Student: The target is a bacterial histone family DNA-binding protein: MTKADIVEKASAAVDMPKRKGEVVVNMVLRCIIDALAEGERVDLRGFGSFRVSSRHDRTGRNPRTGQEIDIPAKKVPLFRAGKEFRRRVNDDM

The starting binder is: SEEEEVEKLEKELRKILKEEGPEGAINKLVEILFKKTDDPEAMFKFLVAVFEAYADNPEEGLVEAMEGSAEEEGDPEQLKLAEKYKKLIQ

Here is the predicted structure of the unmutated complex.
């Protein structure tokens, strides 16, 4: 899926004219993606927040040998829905 | 015209970015995106677009991100929200 496909889907989802939607959606997506790549939290008042969490190192098991192995910490994106987001979902769903 | 509206929006966003930084600009954009809609499906589709950058299956990536947040914060209402979304994508 290309960046243009993503922008088109997002613009259609928010019922916005294609040209205006391309500017707005592209800028928002770029800002969020760039901030998360730097490990920064993005707080969208009412909508929710994005952050990067480091999972701690943990012990896993090699399924082939059964030996314990260390799984190094990695950064994962997290999303917490905001108050207004939850209200809209609960009212319409 | 639509081109004039886009140019005016870009000028406004650049002003906000200069005066308030990236957080101010992002909050303004999200306000614009969701001002006209109460549709939760549109809100989820926007989130999926964000996760296209991070996951081969962005819908599952979003579910994992919501569930991970709920686990870290002990938030059962977030888990319920993630479960509602999982039913939507079945």
């Amino acid at each position: 899926m290309t960046k243009a496909d993503i922008v088109e889907k997002a613009s259609a989802a928010v019922d916005m004219p294609k040209r205006k939607g391309e500017v707005v959606v592209n800028m928002v997506l770029r800002c969020i993606i760039d901030a998360l790549a730097e490990g920064e939290r993005v707080d969208l008042r009412g909508f929710g927040s994005f952050r990067v969490s480091s999972r701690h190192d943990r012990t896993g098991r090699n399924p082939r040998t059964g030996q314990e192995i260390d799984i190094p910490a990695k950064k994962v994106p997290l999303f917490r829905a905001g108050k207004e987001f939850r209200r809209r979902v609960n009212d319409d769903m | 015209s639509e081109e004039e509206e886009v140019e005016k929006l870009e000028k406004e966003l650049r002003k906000i970015l200069k005066e308030e930084g990236p957080e101010g600009a992002i909050n303004k954009l999200v306000e614009i995106l969701f001002k006209k809609t109460d549709d939760p499906e549109a809100m989820f589709k926007f989130l999926v677009a964000v996760f296209e950058a991070y996951a081969d299956n962005p819908e599952e990536g979003l579910v994992e991100a919501m569930e991970g947040s709920a686990e870290e914060e002990g938030d059962p209402e977030q888990l319920k929200l993630a479960e509602k979304y999982k039913k939507l994508i079945q």

All structures and outcomes here are computed predictions, so real binding may differ.

The first candidate has L33→Y and Y54→L. L33 touches target V14, M16 and V24, while Y54 meets target L36 and P77 and hydrogen-bonds to the I33 backbone. What happens?

Tutor: It scores below the start. The pose shifts, leaving Y33 with only target M16 and L54 with only target I33. Thinner hydrophobic packing is the likely cost.

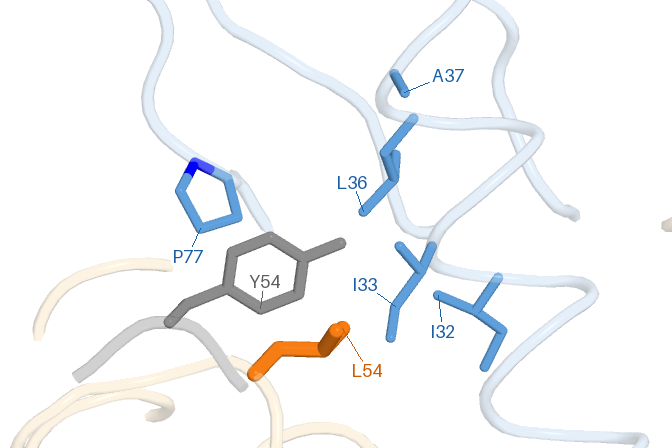
Y54→L near target I33, L36 and P77, with the old side chain gray, the new orange and target residues blue. Here and below, any dashes link polar atoms that lie close in one sampled model; the text goes by what most predictions agree on, which may be fewer bonds.

Student: What about D38→E and Q78→W? D38 forms a salt bridge with target R88; Q78 hydrogen-bonds to target R86 and the F79 and A81 backbones.

Tutor: Predicted binding is far weaker, and no reliable pose emerges. Bulky tryptophan probably cannot reproduce glutamine's hydrogen bonds, though either swap could be responsible.

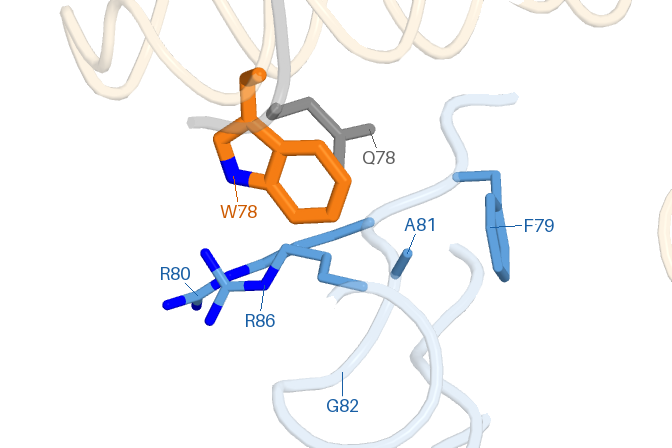
Q78→W beside target F79, A81 and R86.

Student: And M43→I with V50→I? M43 contacts target F47, F85 and R88; V50 contacts target L29, I32 and F50.

Tutor: The modelled interface deteriorates. I43 keeps the same partners, but I50 loses target F50, suggesting that shape matters alongside hydrophobicity.

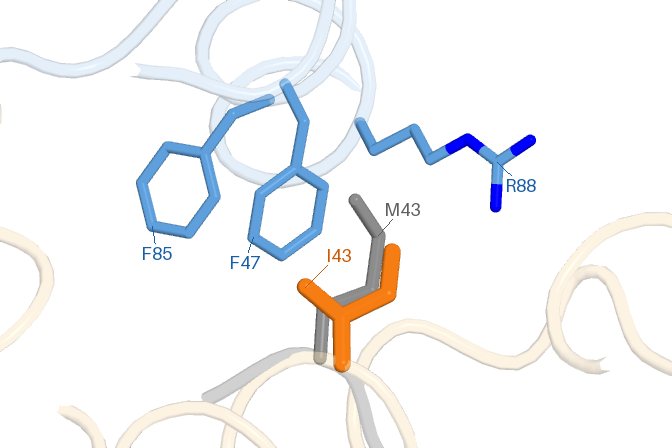
M43→I among target F47, F85 and R88.

Student: How do T37→E and E72→S fare? T37's backbone bonds to target R88; E72 pairs with target R51 and hydrogen-bonds to S53.

Tutor: They score below the start. E37 keeps the backbone bond and S72 hydrogen-bonds to target R51, but the pose shifts. Losing salt bridges from positions 72 and 38 plausibly hurts.

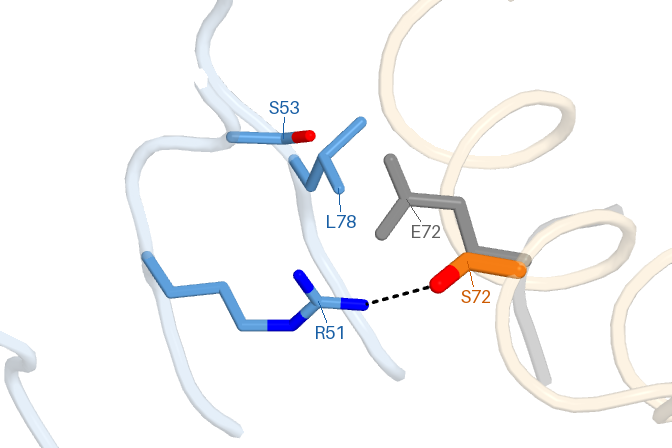
E72→S near target R51 and S53.

Student: Consider E2→V, E72→R and E73→M. E2 touches target P17 and R19; the other two glutamates pair with target R51, and E73 also with target R80.

Tutor: This candidate is inferior by the score, and its placement is uncertain. Removing acids and adding a positive charge beside target arginines probably spoils their attraction.

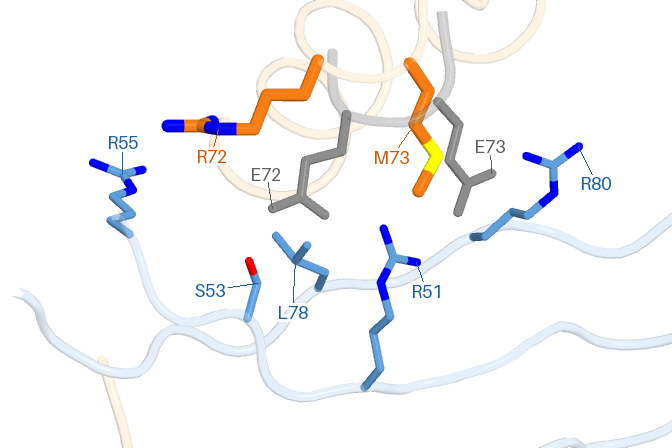
E72→R and E73→M overlaid on the earlier pose, near target R51 and R80.

Student: What of D75→I and L81→K? D75 bridges target R80 and R86, and L81 rests against target F85 and V89.

Tutor: It scores far below the start, without a dependable pose. Likely reasons are lost charge pairing and a charge introduced at a hydrophobic contact.

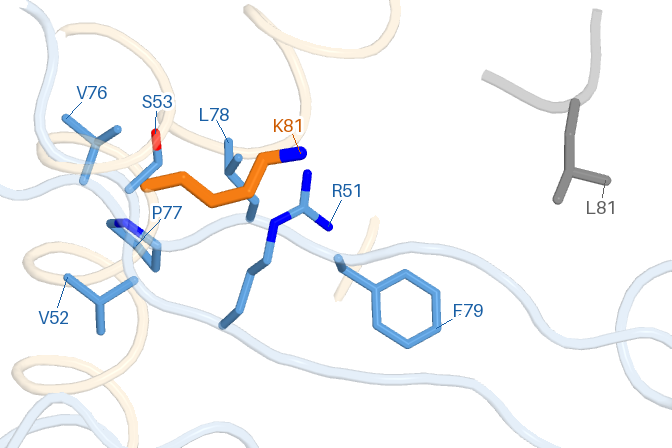
L81→K overlaid on the earlier pose, with target R51, S53, L78 and F79.

Student: Take A25→V and Y54→F. A25 has no consistent target partner; Y54 lies against target L36 and P77, bonding to the I33 backbone.

Tutor: Predicted binding is stronger, making this the working design. V25 gains no lasting contact, while F54 nestles against target I33, L36 and P77. The ring seems to suffice without its hydroxyl, though neither swap is isolated.

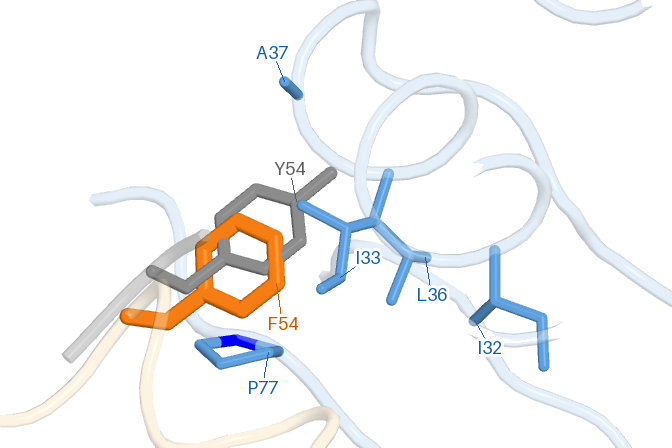
Y54→F against target I33, L36 and P77.

Student: On that background, E23→R and L47→F? E23 lacks a stable contact; L47 touches target F47, F50, F79 and F85.

Tutor: The candidate scores below the working design. R23 finds no partner, and the new ring meets the same phenylalanines. Binder F46 loses target F47, perhaps through crowding.

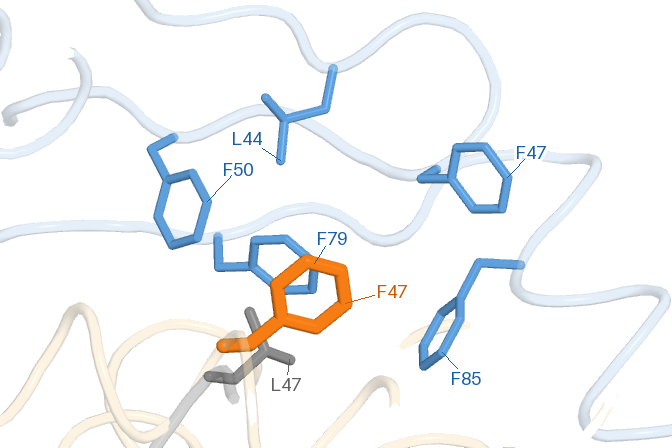
L47→F among target F47, F50, F79 and F85, with the old binder overlaid on the new pose.

Student: How about V6→I, F46→L and S69→V? V6 grazes target K20, F46 sits among target V28, L29, I32 and F47, and S69 touches target R80.

Tutor: The modelled interface deteriorates sharply. I6 meets target R19 and K20, and V69 target L78 through R80, but L46 moves to target V14 and V25. Vacating the ring's hydrophobic site may outweigh those gains.

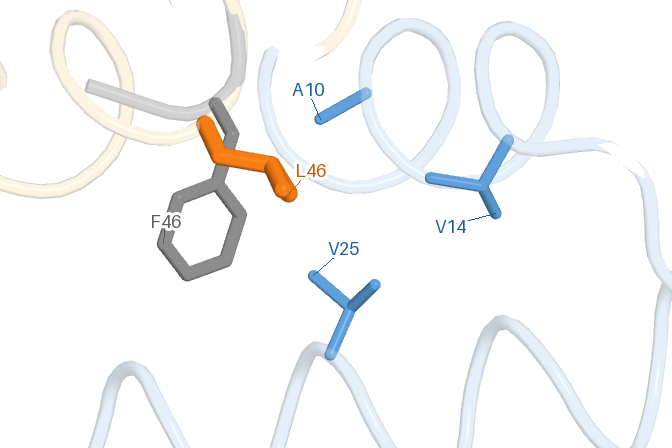
F46→L near target V14 and V25, with the old binder overlaid on the new pose.

Student: And F46→L with P22→S and A65→I? P22 brushes target K3; A65 touches target L78 and shares a backbone hydrogen bond with target F79.

Tutor: Predicted binding is much weaker, with no trustworthy pose. The ring is missing again, and isoleucine may obstruct the backbone pairing.

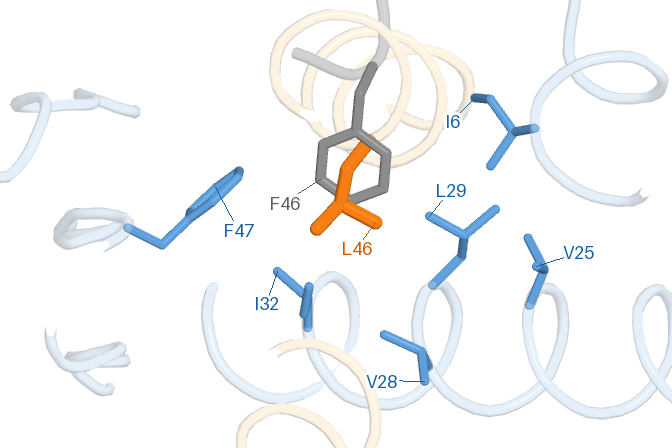
F46→L with target V28, L29, I32 and F47.

Student: What about P22→K, E23→Q and A42→L? Beyond P22 skimming target K3, none holds a consistent contact.

Tutor: This scores above the working design and replaces it. K22 only grazes target E38, but Q23 hydrogen-bonds to target D43's backbone, and L42 reaches target I6, K9 and A10. Removing a negative charge near an aspartate and extending the packing could both help.

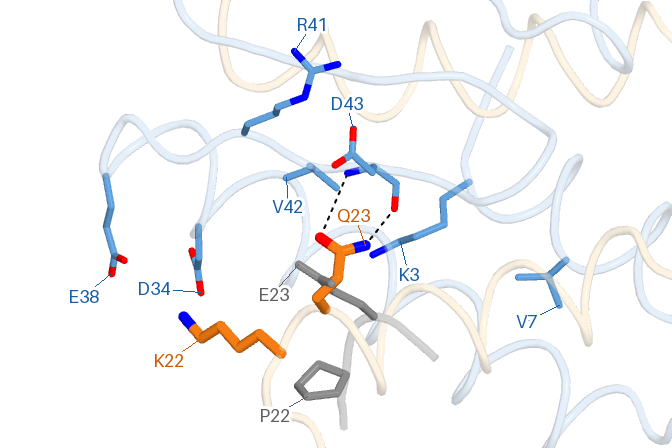
E23→Q and P22→K near target K3, E38 and D43.

Student: Then I32→Y and F54→A? I32 contacts target M16 and V24; F54 covers target I33, L36 and P77.

Tutor: By the score, it is far inferior. Y32 retains both partners, whereas A54 holds none, which points toward the missing ring.

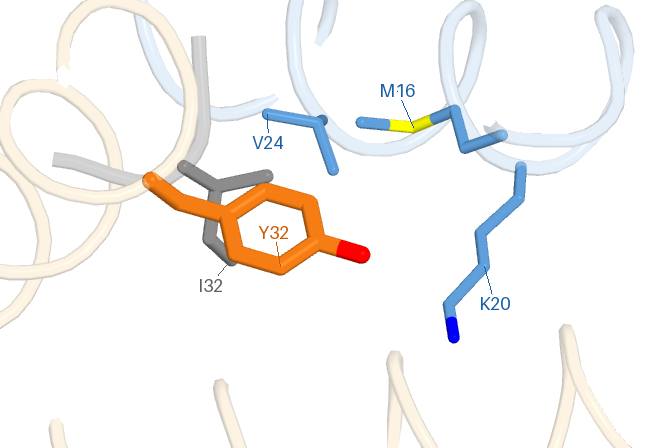
I32→Y beside target M16 and V24.

Student: What do T37→N and A65→G do? T37 and A65 bond through their backbones to target R88 and F79 respectively, and A65 also touches target L78.

Tutor: The modelled interface improves, so both join the working design. Both backbone bonds survive; N37 adds target A13, while G65 gives up target L78. The added contact or a closer backbone fit might explain it.

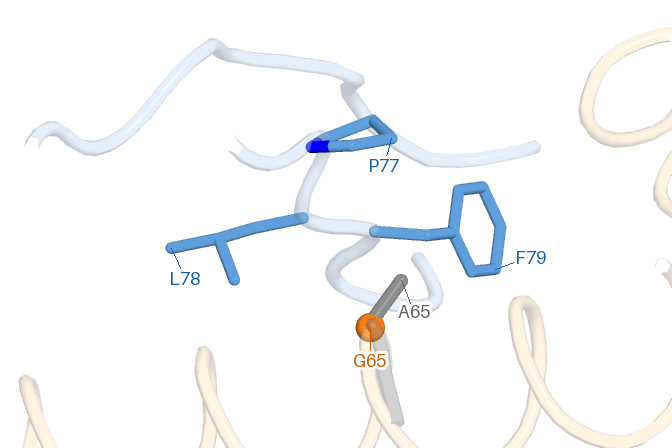
A65→G alongside target L78 and F79.

Student: And L33→D with D75→E? L33 now lies against target V24 and V25; D75 pairs with target R80 and R86.

Tutor: Predicted binding becomes far weaker. D33 scarcely reaches target V14 and V24, and E75 keeps only target R80. A charge on a greasy surface is probably costly, as is the lost salt bridge.

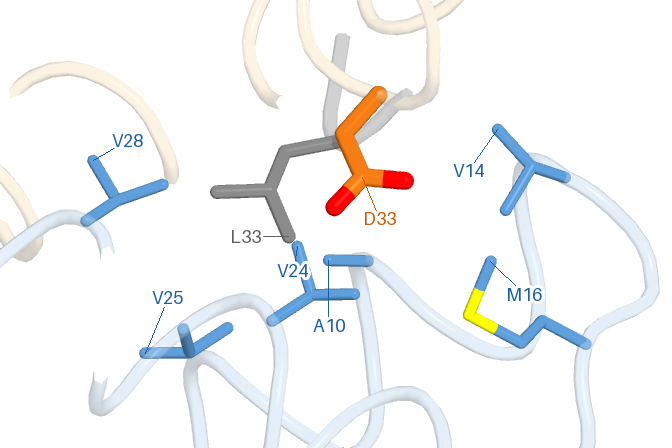
L33→D near target V14, V24 and V25.

Student: How about G68→I and Y85→L? G68 just brushes target L78, and Y85 has no regular partner.

Tutor: It scores below the working design. I68 presses against target L78 and L85 stays unengaged, but G65 loses its bond to target F79. The added bulk may push the backbones apart.

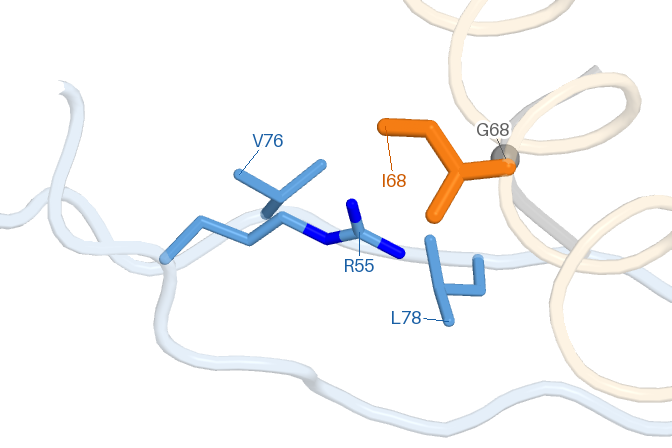
G68→I beside target V76 and L78.

Student: Suppose G68→I comes with F44→Y and L62→F? F44 contacts target F85 and V89; L62 lightly touches target F79.

Tutor: Predicted binding is weaker. I68 meets target V76 and L78, and F62 target F79, but Y44 disengages. Its hydroxyl may suit that hydrophobic patch poorly.

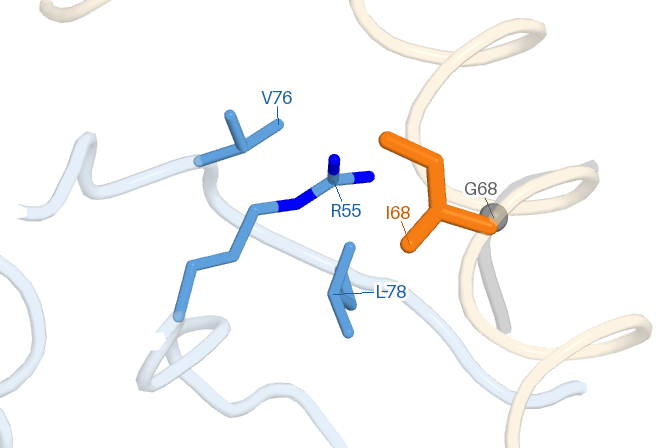
G68→I with target R55, V76 and L78.

Student: And F44→Y with L29→A? L29 spans target V24, M27 and V28.

Tutor: The modelled interface deteriorates. A29 reaches only target V28, and Y44 again loses its partners, so reduced packing at both sites is a plausible cause.

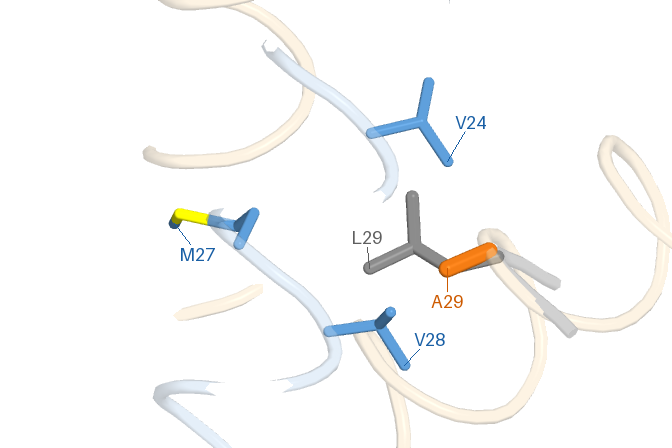
L29→A near target V24, M27 and V28.

Student: What about Q23→K, D38→M and F46→Y? Q23 bonds to target D43, D38 pairs with target R88, and F46 contacts target V28, L29, I32 and F47.

Tutor: It scores far below the working design. K23 disengages, and M38 trades the salt bridge for packing against target F47, E84 and R88, plus a backbone bond. Y46 hydrogen-bonds to the target's V25 and L29 backbones but leaves target I32 and F47. The new contacts apparently cannot offset those losses.

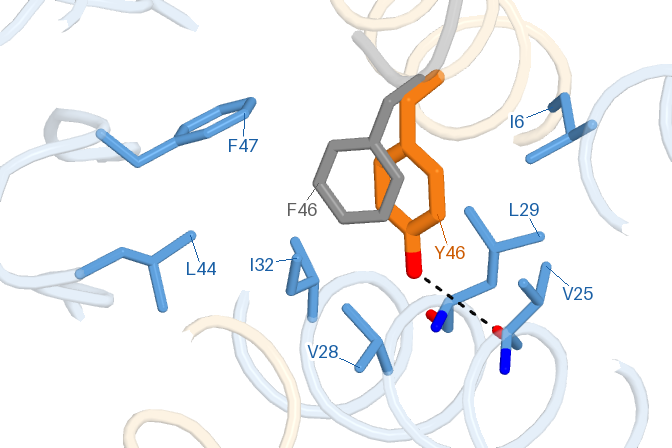
F46→Y among target V25, L29, I32 and F47.

Student: Which design comes out best?

Tutor: The one carrying P22→K, E23→Q, A25→V, T37→N, A42→L, Y54→F and A65→G. It scores far above the start, with a confidently predicted interface: SEEEEVEKLEKELRKILKEEGKQGVINKLVEILFKKNDDPELMFKFLVAVFEAFADNPEEGLVEGMEGSAEEEGDPEQLKLAEKYKKLIQ

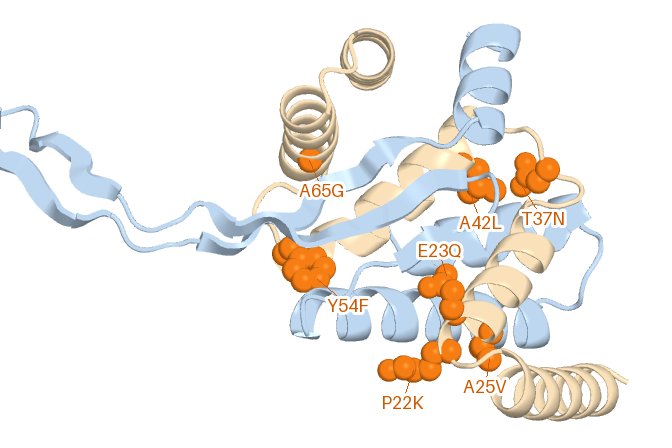
The final complex, with the target pale blue, the binder pale orange and changed side chains as orange spheres.

Student: So what does this target want?

Tutor: Since swaps come in groups, individual preferences are inferences. The predictions favor a hydrophobic center: binder L29 and L33 against the target helix around V24, and binder M43, F44, L47, V50 and L81 against the target's phenylalanines. Phenylalanine is preferred at binder positions 46 and 54, and leucine at 42 extends the packing.

Around that center, they favor acidic binder residues at 38, 72, 73 and 75 facing target arginines, neutral amides at 23, 37 and 78, and glycines at 65 and 68 that leave room for backbone pairing with target F79. They disfavor charges or extra hydroxyls at the central hydrophobic sites, shrinking the large anchors, and bulk beside the paired backbones, even when it adds contacts.